Our target was a Moraxella protein containing a C-type lysozyme inhibitor domain. Its binding site lay across a set of strands rich in aromatic and aliphatic side chains, bordered by a short helical stretch and several loops, one of them strongly acidic.

The target had this sequence: MRRFLVGLALITAIPTAYANTADYSKLAVGDWLCHYEYRLLHISGIQYEKSYLYIKLSNNGRFITDTVGQVRKDNVDGVYRAKSEGIWWIDGDRYHWEATKVLQLDYSDRLELVGFGELMNELITVSEKIIRLDNKHFDTVDDTDESDPLYFNCTRL

The starting design was a helical minibinder of 63 residues: MARLKFKSVKAAASLFFIFGPARGYRYFRVLLREGTDEQKREAIEVLRIIIGEKELEEFLETV

Backbone model:
Amino acid sequence: MRRFLVGLALITAIPTAYANTADYSKLAVGDWLCHYEYRLLHISGIQYEKSYLYIKLSNNGRFITDTVGQVRKDNVDGVYRAKSEGIWWIDGDRYHWEATKVLQLDYSDRLELVGFGELMNELITVSEKIIRLDNKHFDTVDDTDESDPLYFNCTRL
Amino acid sequence: MARLKFKSVKAAASLFFIFGPARGYRYFRVLLREGTDEQKREAIEVLRIIIGEKELEEFLETV
């Protein structure tokens, strides 16, 4: 009987994984180095984007990010940098965040065209599905557009 | 398909510039599929300014 229960535990050797979203909120606290690489060959002139994000998630529900990205457009490389802060929370298997303030934005040729100050007056909550969150990894997907999901891979620092 | 959870073209543009084109384009695409007529017109105008007419025409084919 104990081996049968252990066998069920082996079949469901993941009961703590699927039942424990409160641990996700605790596990997410810390400093993370995240990245994505996306080939945008389907959008005119942009050949790829590669970004590194440094994210600090605090136990009080606040975050700070520092993003450095590289975009190749029409065979010309550009670099952008953004620092922001905001709030984060986890609900079930979804990681939510909302940038509430932009601390720095360096963007080569487009910033003056849209009026940077106007962009900062609007907020949006981003919701991402957690693929894996443990002591070393924080992997998510932004599935806002289900036809073209965007994957993020983070490693704890 | 997720329901539109945001009401502002400026919010989508903020994602574009703060978190990169890859994320920004996805939120613009959802806005263009699910927004009001006014939001769609504003999104097109903002995208025209951000990426230019050539890129806008090609982007709209992905919507």
């Amino acid at each position: 009987m104990r081996r049968f229960l252990v066998g069920l535990a082996l079949i469901t050797a993941i009961p703590t994984a699927y039942a424990n979203t409160a641990d996700y909120s605790k596990l997410a606290v810390g400093d993370w180095l995240c990245h994505y690489e996306y080939r945008l060959l389907h959008i005119s002139g942009i050949q790829y984007e590669k970004s590194y994000l440094y994210i600090k998630l605090s136990n009080n529900g606040r975050f700070i990010t520092d993003t450095v990205g590289q975009v190749r457009k029409d065979n010309v490389d550009g670099v952008y940098r953004a620092k922001s802060e905001g709030i984060w929370w986890i609900d079930g298997d979804r990681y939510h965040w909302e940038a509430t303030k932009v601390l720095q934005l360096d963007y080569s040729d487009r910033l003056e065209l849209v009026g940077f100050g106007e962009l900062m007056n609007e907020l949006i909550t981003v919701s991402e599905k957690i693929i894996r969150l443990d002591n070393k990894h924080f992997d998510t997907v932004d599935d806002t557009d289900e036809s073209d999901p965007l994957y993020f891979n983070c490693t704890r620092l | 398909m997720a329901r539109l959870k945001f009401k502002s073209v400026k919010a989508a543009a903020s994602l574009f510039f703060i978190f990169g084109p890859a994320r920004g384009y996805r939120y613009f695409r959802v806005l263009l599929r699910e927004g009001t007529d006014e939001q769609k017109r504003e999104a097109i105008e903002v995208l025209r300014i951000i990426i230019g007419e050539k890129e806008l025409e090609e982007f709209l084919e992905t919507v």

Every structure and every verdict on binding here came from computation, and none from experiment. Each candidate was made by mutating the template, the best design up to that point, and was compared with it. Mutations always refer to the binder, and any residue numbered above 63 belongs to the target.

The first candidate was R23H/I51M, and predicted affinity fell sharply. In the binder's second helix, R23 had formed salt bridges with target E128 and D142 while lying against W97 and F152. Binder I51 had no lasting contact with the target. Histidine is shorter than arginine and mostly neutral, so it probably could not serve those acids, but the complex could not be modelled reliably and neither mutation was tested alone.

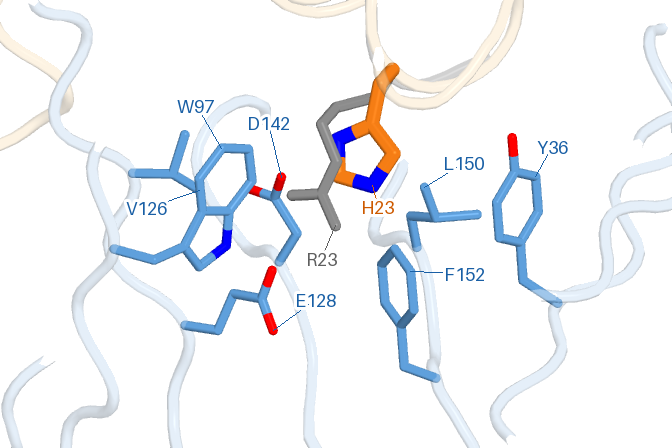
R23H is shown with the old side chain in gray, the new one in orange, and target residues including W97, E128, D142 and F152 in blue. In every panel, a dashed line is a polar contact in that particular model; only those that persist from model to model count as bonds in the text.

With A13K/Y27P, predicted affinity decreased. Binder K13 traded alanine's contact with target L119 for one with V114 and a salt bridge to E118. Binder Y27 had rested on I124 and hydrogen-bonded to D142 and T144, whereas proline only grazed T144. Proline also tends to disrupt helices, though either mutation could have contributed.

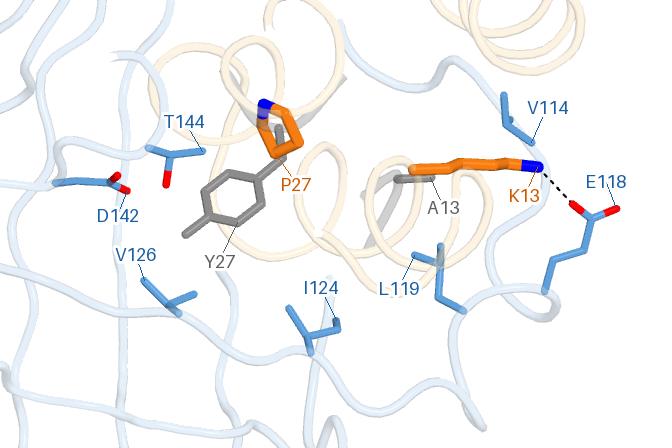
Y27P and A13K are shown with target V114, E118, L119, I124, D142 and T144.

Next came I49A/E55A, and predicted affinity rose. Binder position 49 had no steady target contact before or after. Binder E55 had made a salt bridge with target K73 but also sat near the like charge of D74; alanine just brushed target I43 and S44. Relief of that repulsion may have outweighed the lost bridge, although an effect of I49A could not be excluded. Both mutations entered the template.

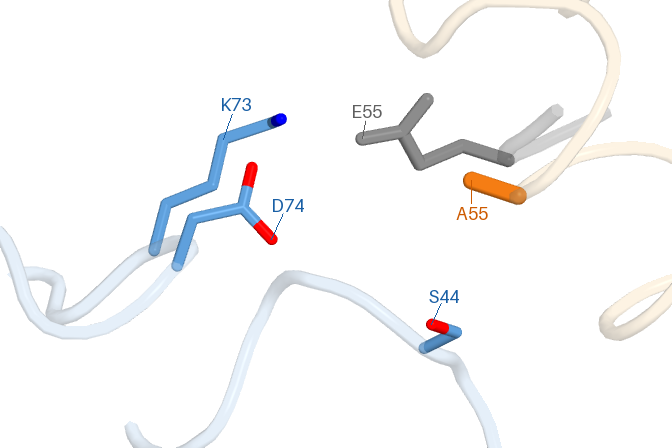
E55A is shown beside target S44, K73 and D74.

A13V/R26V lowered predicted affinity. Binder R26 had reached into the acidic loop, pairing with the charge of target D148 and hydrogen-bonding to its backbone, as well as to target Y38. Valine there kept only a contact with L150, while at binder position 13 a faint touch on L119 disappeared. The lost arginine interactions offered a likely explanation, but the pairing left the blame unsettled.

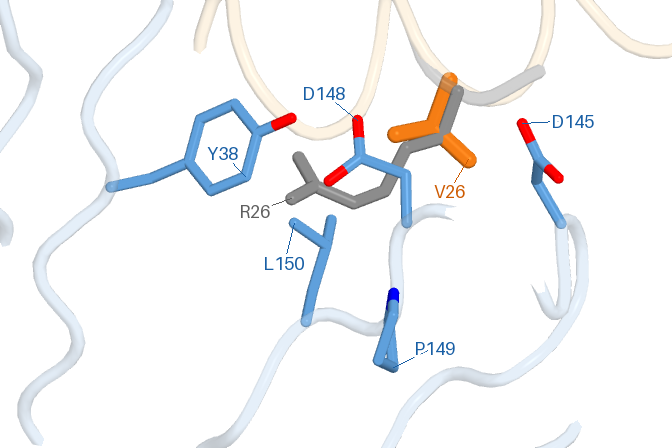
R26V is shown with target Y38, D145, D148 and L150.

For S14K, made alone, predicted affinity increased. In the template, this serine in the binder's first helix lay against target I124. Lysine instead ran alongside E122 and hydrogen-bonded to the backbone of A99 and E122. Its length presumably let the amino group reach carbonyl oxygens beyond the range of serine. Nearby, binder F17 gained contacts with L111 and V114. S14K was carried forward.

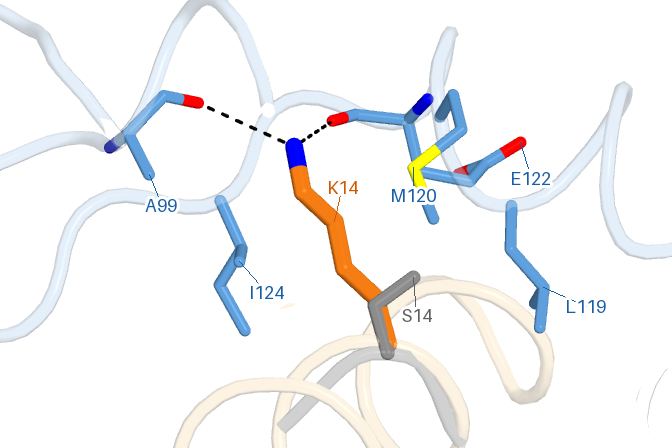
S14K is shown among target A99, L119, M120, E122 and I124.

The candidate L15M/R29L brought a steep fall in predicted affinity. Methionine kept binder L15's contacts with target I124 and V126 and added W97. Leucine at binder position 29, however, gave up arginine's salt bridges to D145 and D148 and scarcely reached D145. That suggested lost charge pairing as the main cost, although a poorer fit of methionine remained possible.

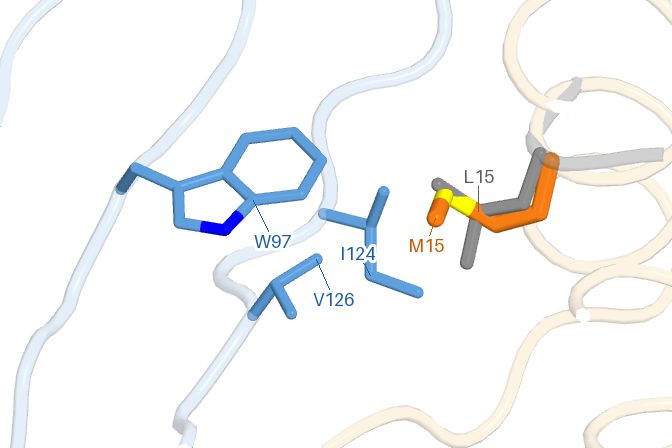
L15M is shown against target W97, I124 and V126.

When R26M was tried, predicted affinity fell. Methionine lay along target D142, T144, D145, P149 and L150, but could not reproduce the salt bridge or the backbone hydrogen bond to D148. Together with the earlier valine, this implied that nonpolar contact was a poor substitute for arginine's charge and hydrogen bonding at this loop.

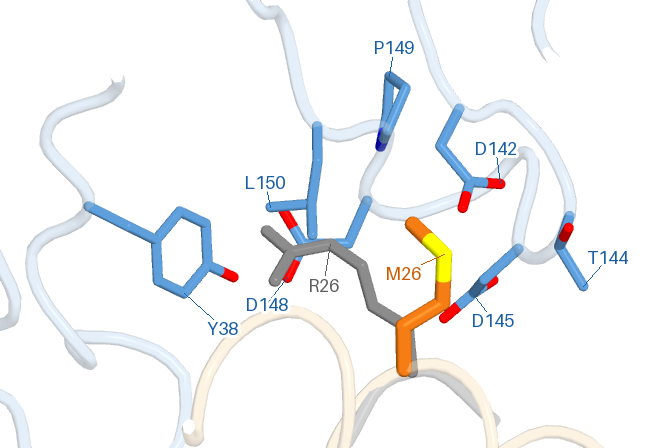
R26M is shown with target D142, T144, D145, D148, P149 and L150.

I18Q/R29V gave a decrease in predicted affinity. Glutamine preserved binder I18's contact with target V102 and added a hydrogen bond to S84. Valine at binder position 29 lost the salt bridges to D145 and D148, just as leucine had. The shared loss pointed to R29, though putting a polar amide beside V102 might also have carried a cost.

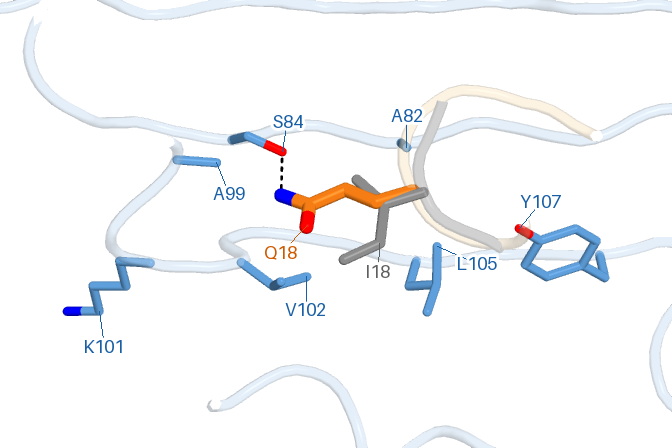
I18Q is shown near target S84, A99, V102 and L105.

With A55L, predicted affinity was essentially unchanged. Alanine had skimmed target I43, S44 and G45, and the larger leucine settled against target G45 and K73. Elsewhere, binder F17 exchanged L111, V114 and L119 for L113. Extra nonpolar bulk at position 55 apparently offered no net benefit, and the template kept alanine.

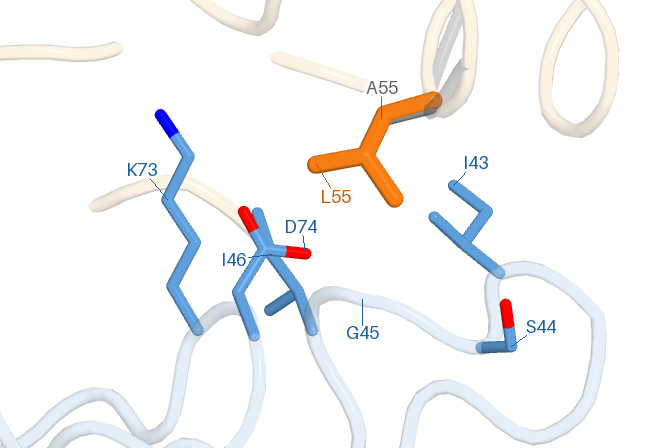
A55L is shown beside target I43, S44, G45 and K73.

K10Y/F19Y left predicted affinity about level. At binder position 10, tyrosine lost lysine's salt bridge to target E118, stayed against L119 and E122, and added V114. At position 19, tyrosine retained phenylalanine's contacts with W97 and A99 and gained a hydrogen bond to S84. The mutations may have been individually neutral or may have offset each other; neither was kept.

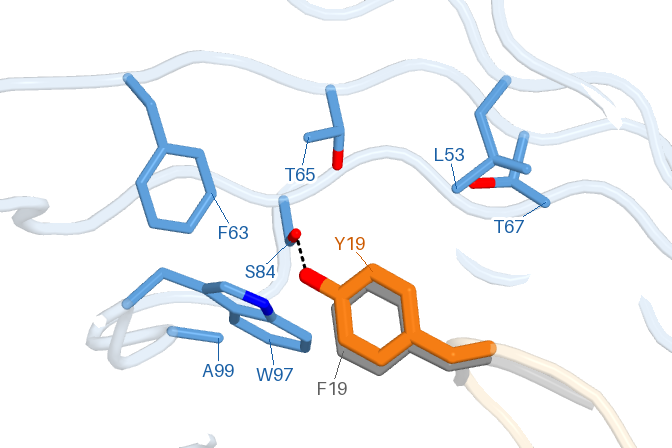
F19Y is shown among target L53, S84, W97 and A99.

Then came A13R, and predicted affinity decreased greatly. The binder's alanine had nestled against target L119. Arginine gave that up for a hydrogen bond to the backbone of V114, while binder F17 lost V114 and gained a backbone hydrogen bond to Y107. Lysine and valine had also lost the L119 contact, so a small residue probably let the first helix sit best here. The contacts alone did not explain the size of the drop.

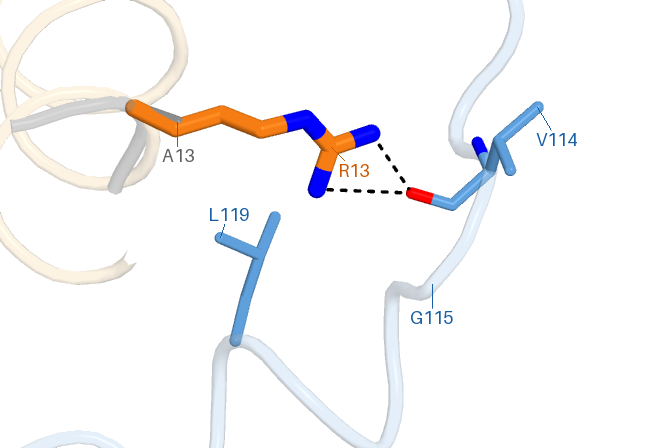
A13R is shown with target V114, G115 and L119.

With F19Q/K54E, predicted affinity rose. Glutamine kept position 19's backbone hydrogen bond to target Y36 and its contact with W97, but lost A99. Binder K54 had only grazed target S44, and glutamate made no stable contact. Elsewhere, binder F17 picked up L105 and binder P21 picked up Y80. A subtle reseating may have helped, but the mutated residues' own contacts did not account for the gain. Both mutations joined the template.

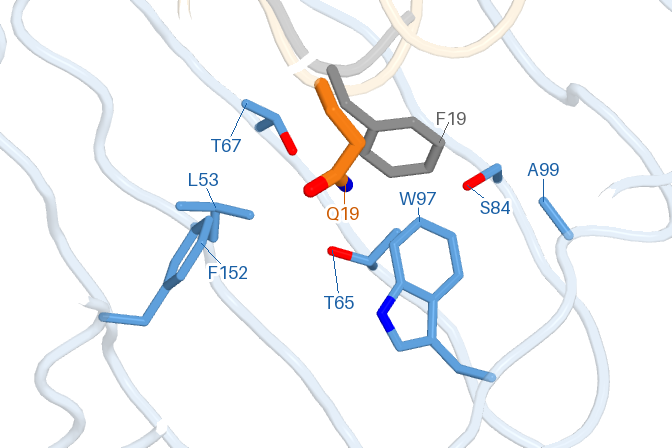
F19Q is shown among target L53, T67, S84, W97 and A99.

A11K/R23H produced a large fall in predicted affinity. Binder A11 had sat against target I124, while R23 had bridged to E128 and D142 and leaned on F152. No trustworthy model of the new complex emerged, so its contacts could not be read. Both candidates containing R23H had now ended this way, which implicated the loss of arginine, though crowding by K11 could have added to it.

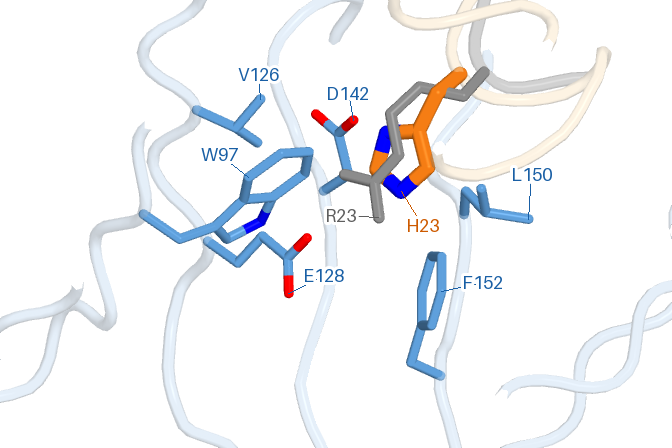
R23H is shown with target W97, E128, D142 and F152.

For L15V on its own, predicted affinity decreased. The binder's leucine had spanned a hydrophobic patch of target W97, I124 and V126, whereas valine reached only I124. Binder Y27 also lost its packing against D142. Valine was probably too short to cover the patch, and its branching near the backbone is less suited to a helix.

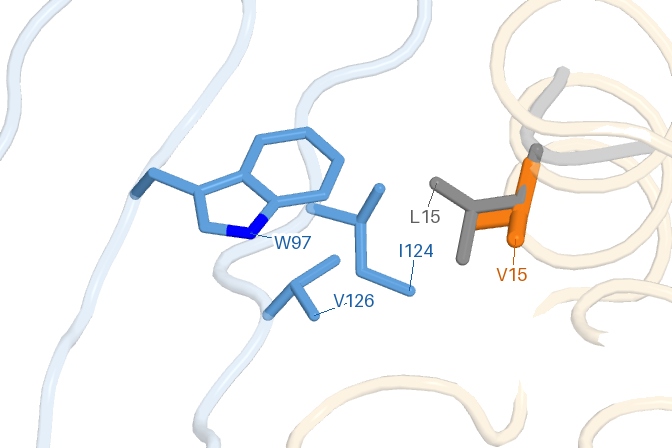
L15V is shown against target W97, I124 and V126.

The combination L15V/I18L also lowered predicted affinity. Leucine at binder position 18 touched target V102 as isoleucine had, while V15 again lost W97 and V126. Binder Y27 lost its hydrogen bond to D142 as well. Reshaping position 18 evidently did not make up for the shorter side chain at 15.

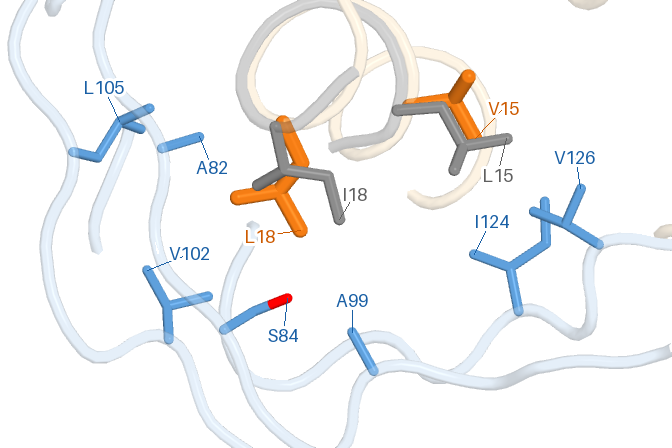
I18L and L15V are shown with target A99, V102, L105, I124 and V126.

With L15V/D37E, predicted affinity fell again. Binder position 37, in the third helix, made no persistent target contact with either acid. V15 once more held only I124, and binder Y27 parted from D142. The valine, already unfavorable alone, seemed sufficient to explain the result.

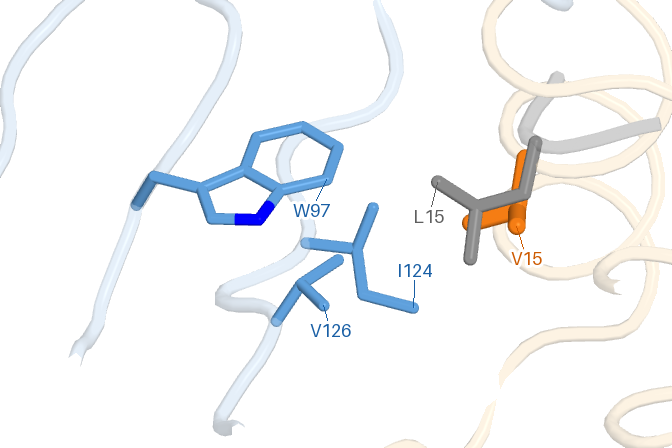
L15V is shown beside target W97, I124 and V126.

After M1L, predicted affinity stayed about the same. The binder's terminal methionine had lightly touched target E146, and leucine had no regular partner, so there was apparently little to gain or lose. The mutation was not kept.

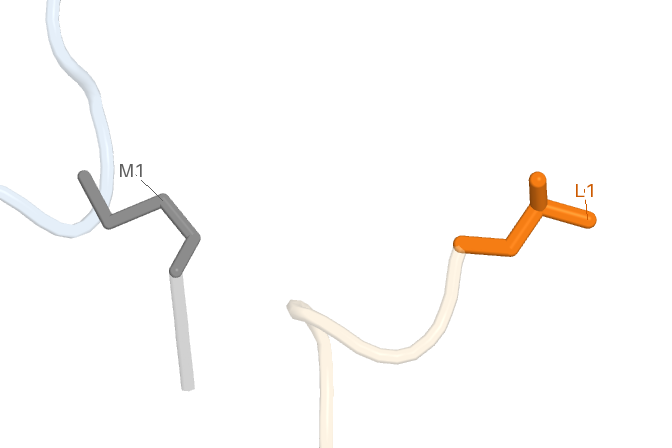
M1L is shown with the old binder laid onto the new pose and no target residue close enough to draw.

The best design overall therefore carried S14K/F19Q/I49A/K54E/E55A, and its predicted affinity was far higher than that of the starting design.

Its sequence was: MARLKFKSVKAAAKLFFIQGPARGYRYFRVLLREGTDEQKREAIEVLRAIIGEEALEEFLETV

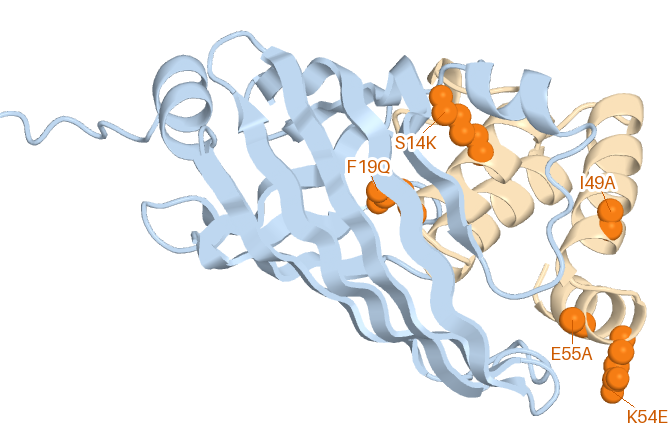
The whole final complex is shown with the target in pale blue, the binder in pale orange, and the side chains that differ from the start as orange spheres.

So what did this target want from a binder? The predictions favored a second helix that presented arginines to the target's acids: R23 to E128 and D142, R26 to D148, and R29 to D145 and D148. Of these, only R26 was tested alone. The same helix used Y27 to hydrogen-bond with D142 and T144, supported by contacts from binder P21, A22, Y25, V30 and R33, which were never varied.

On the first helix, the predictions favored matching side-chain size to the surface: a small alanine at 13 against target L119, a long lysine at 14 reaching the backbone around A99 and E122, and a leucine at 15 covering W97, I124 and V126. Binder F17 and I18 supplied further hydrophobic contact. Position 19 did not appear to need an aromatic ring, and alanine or leucine served about equally at 55, where removing an acid near target D74 may have helped.

What the predictions argued against was enlarging position 13, shortening position 15, putting proline at 27, or trading the arginines at 23, 26 and 29 for uncharged side chains, even ones that offered broad nonpolar contact in return.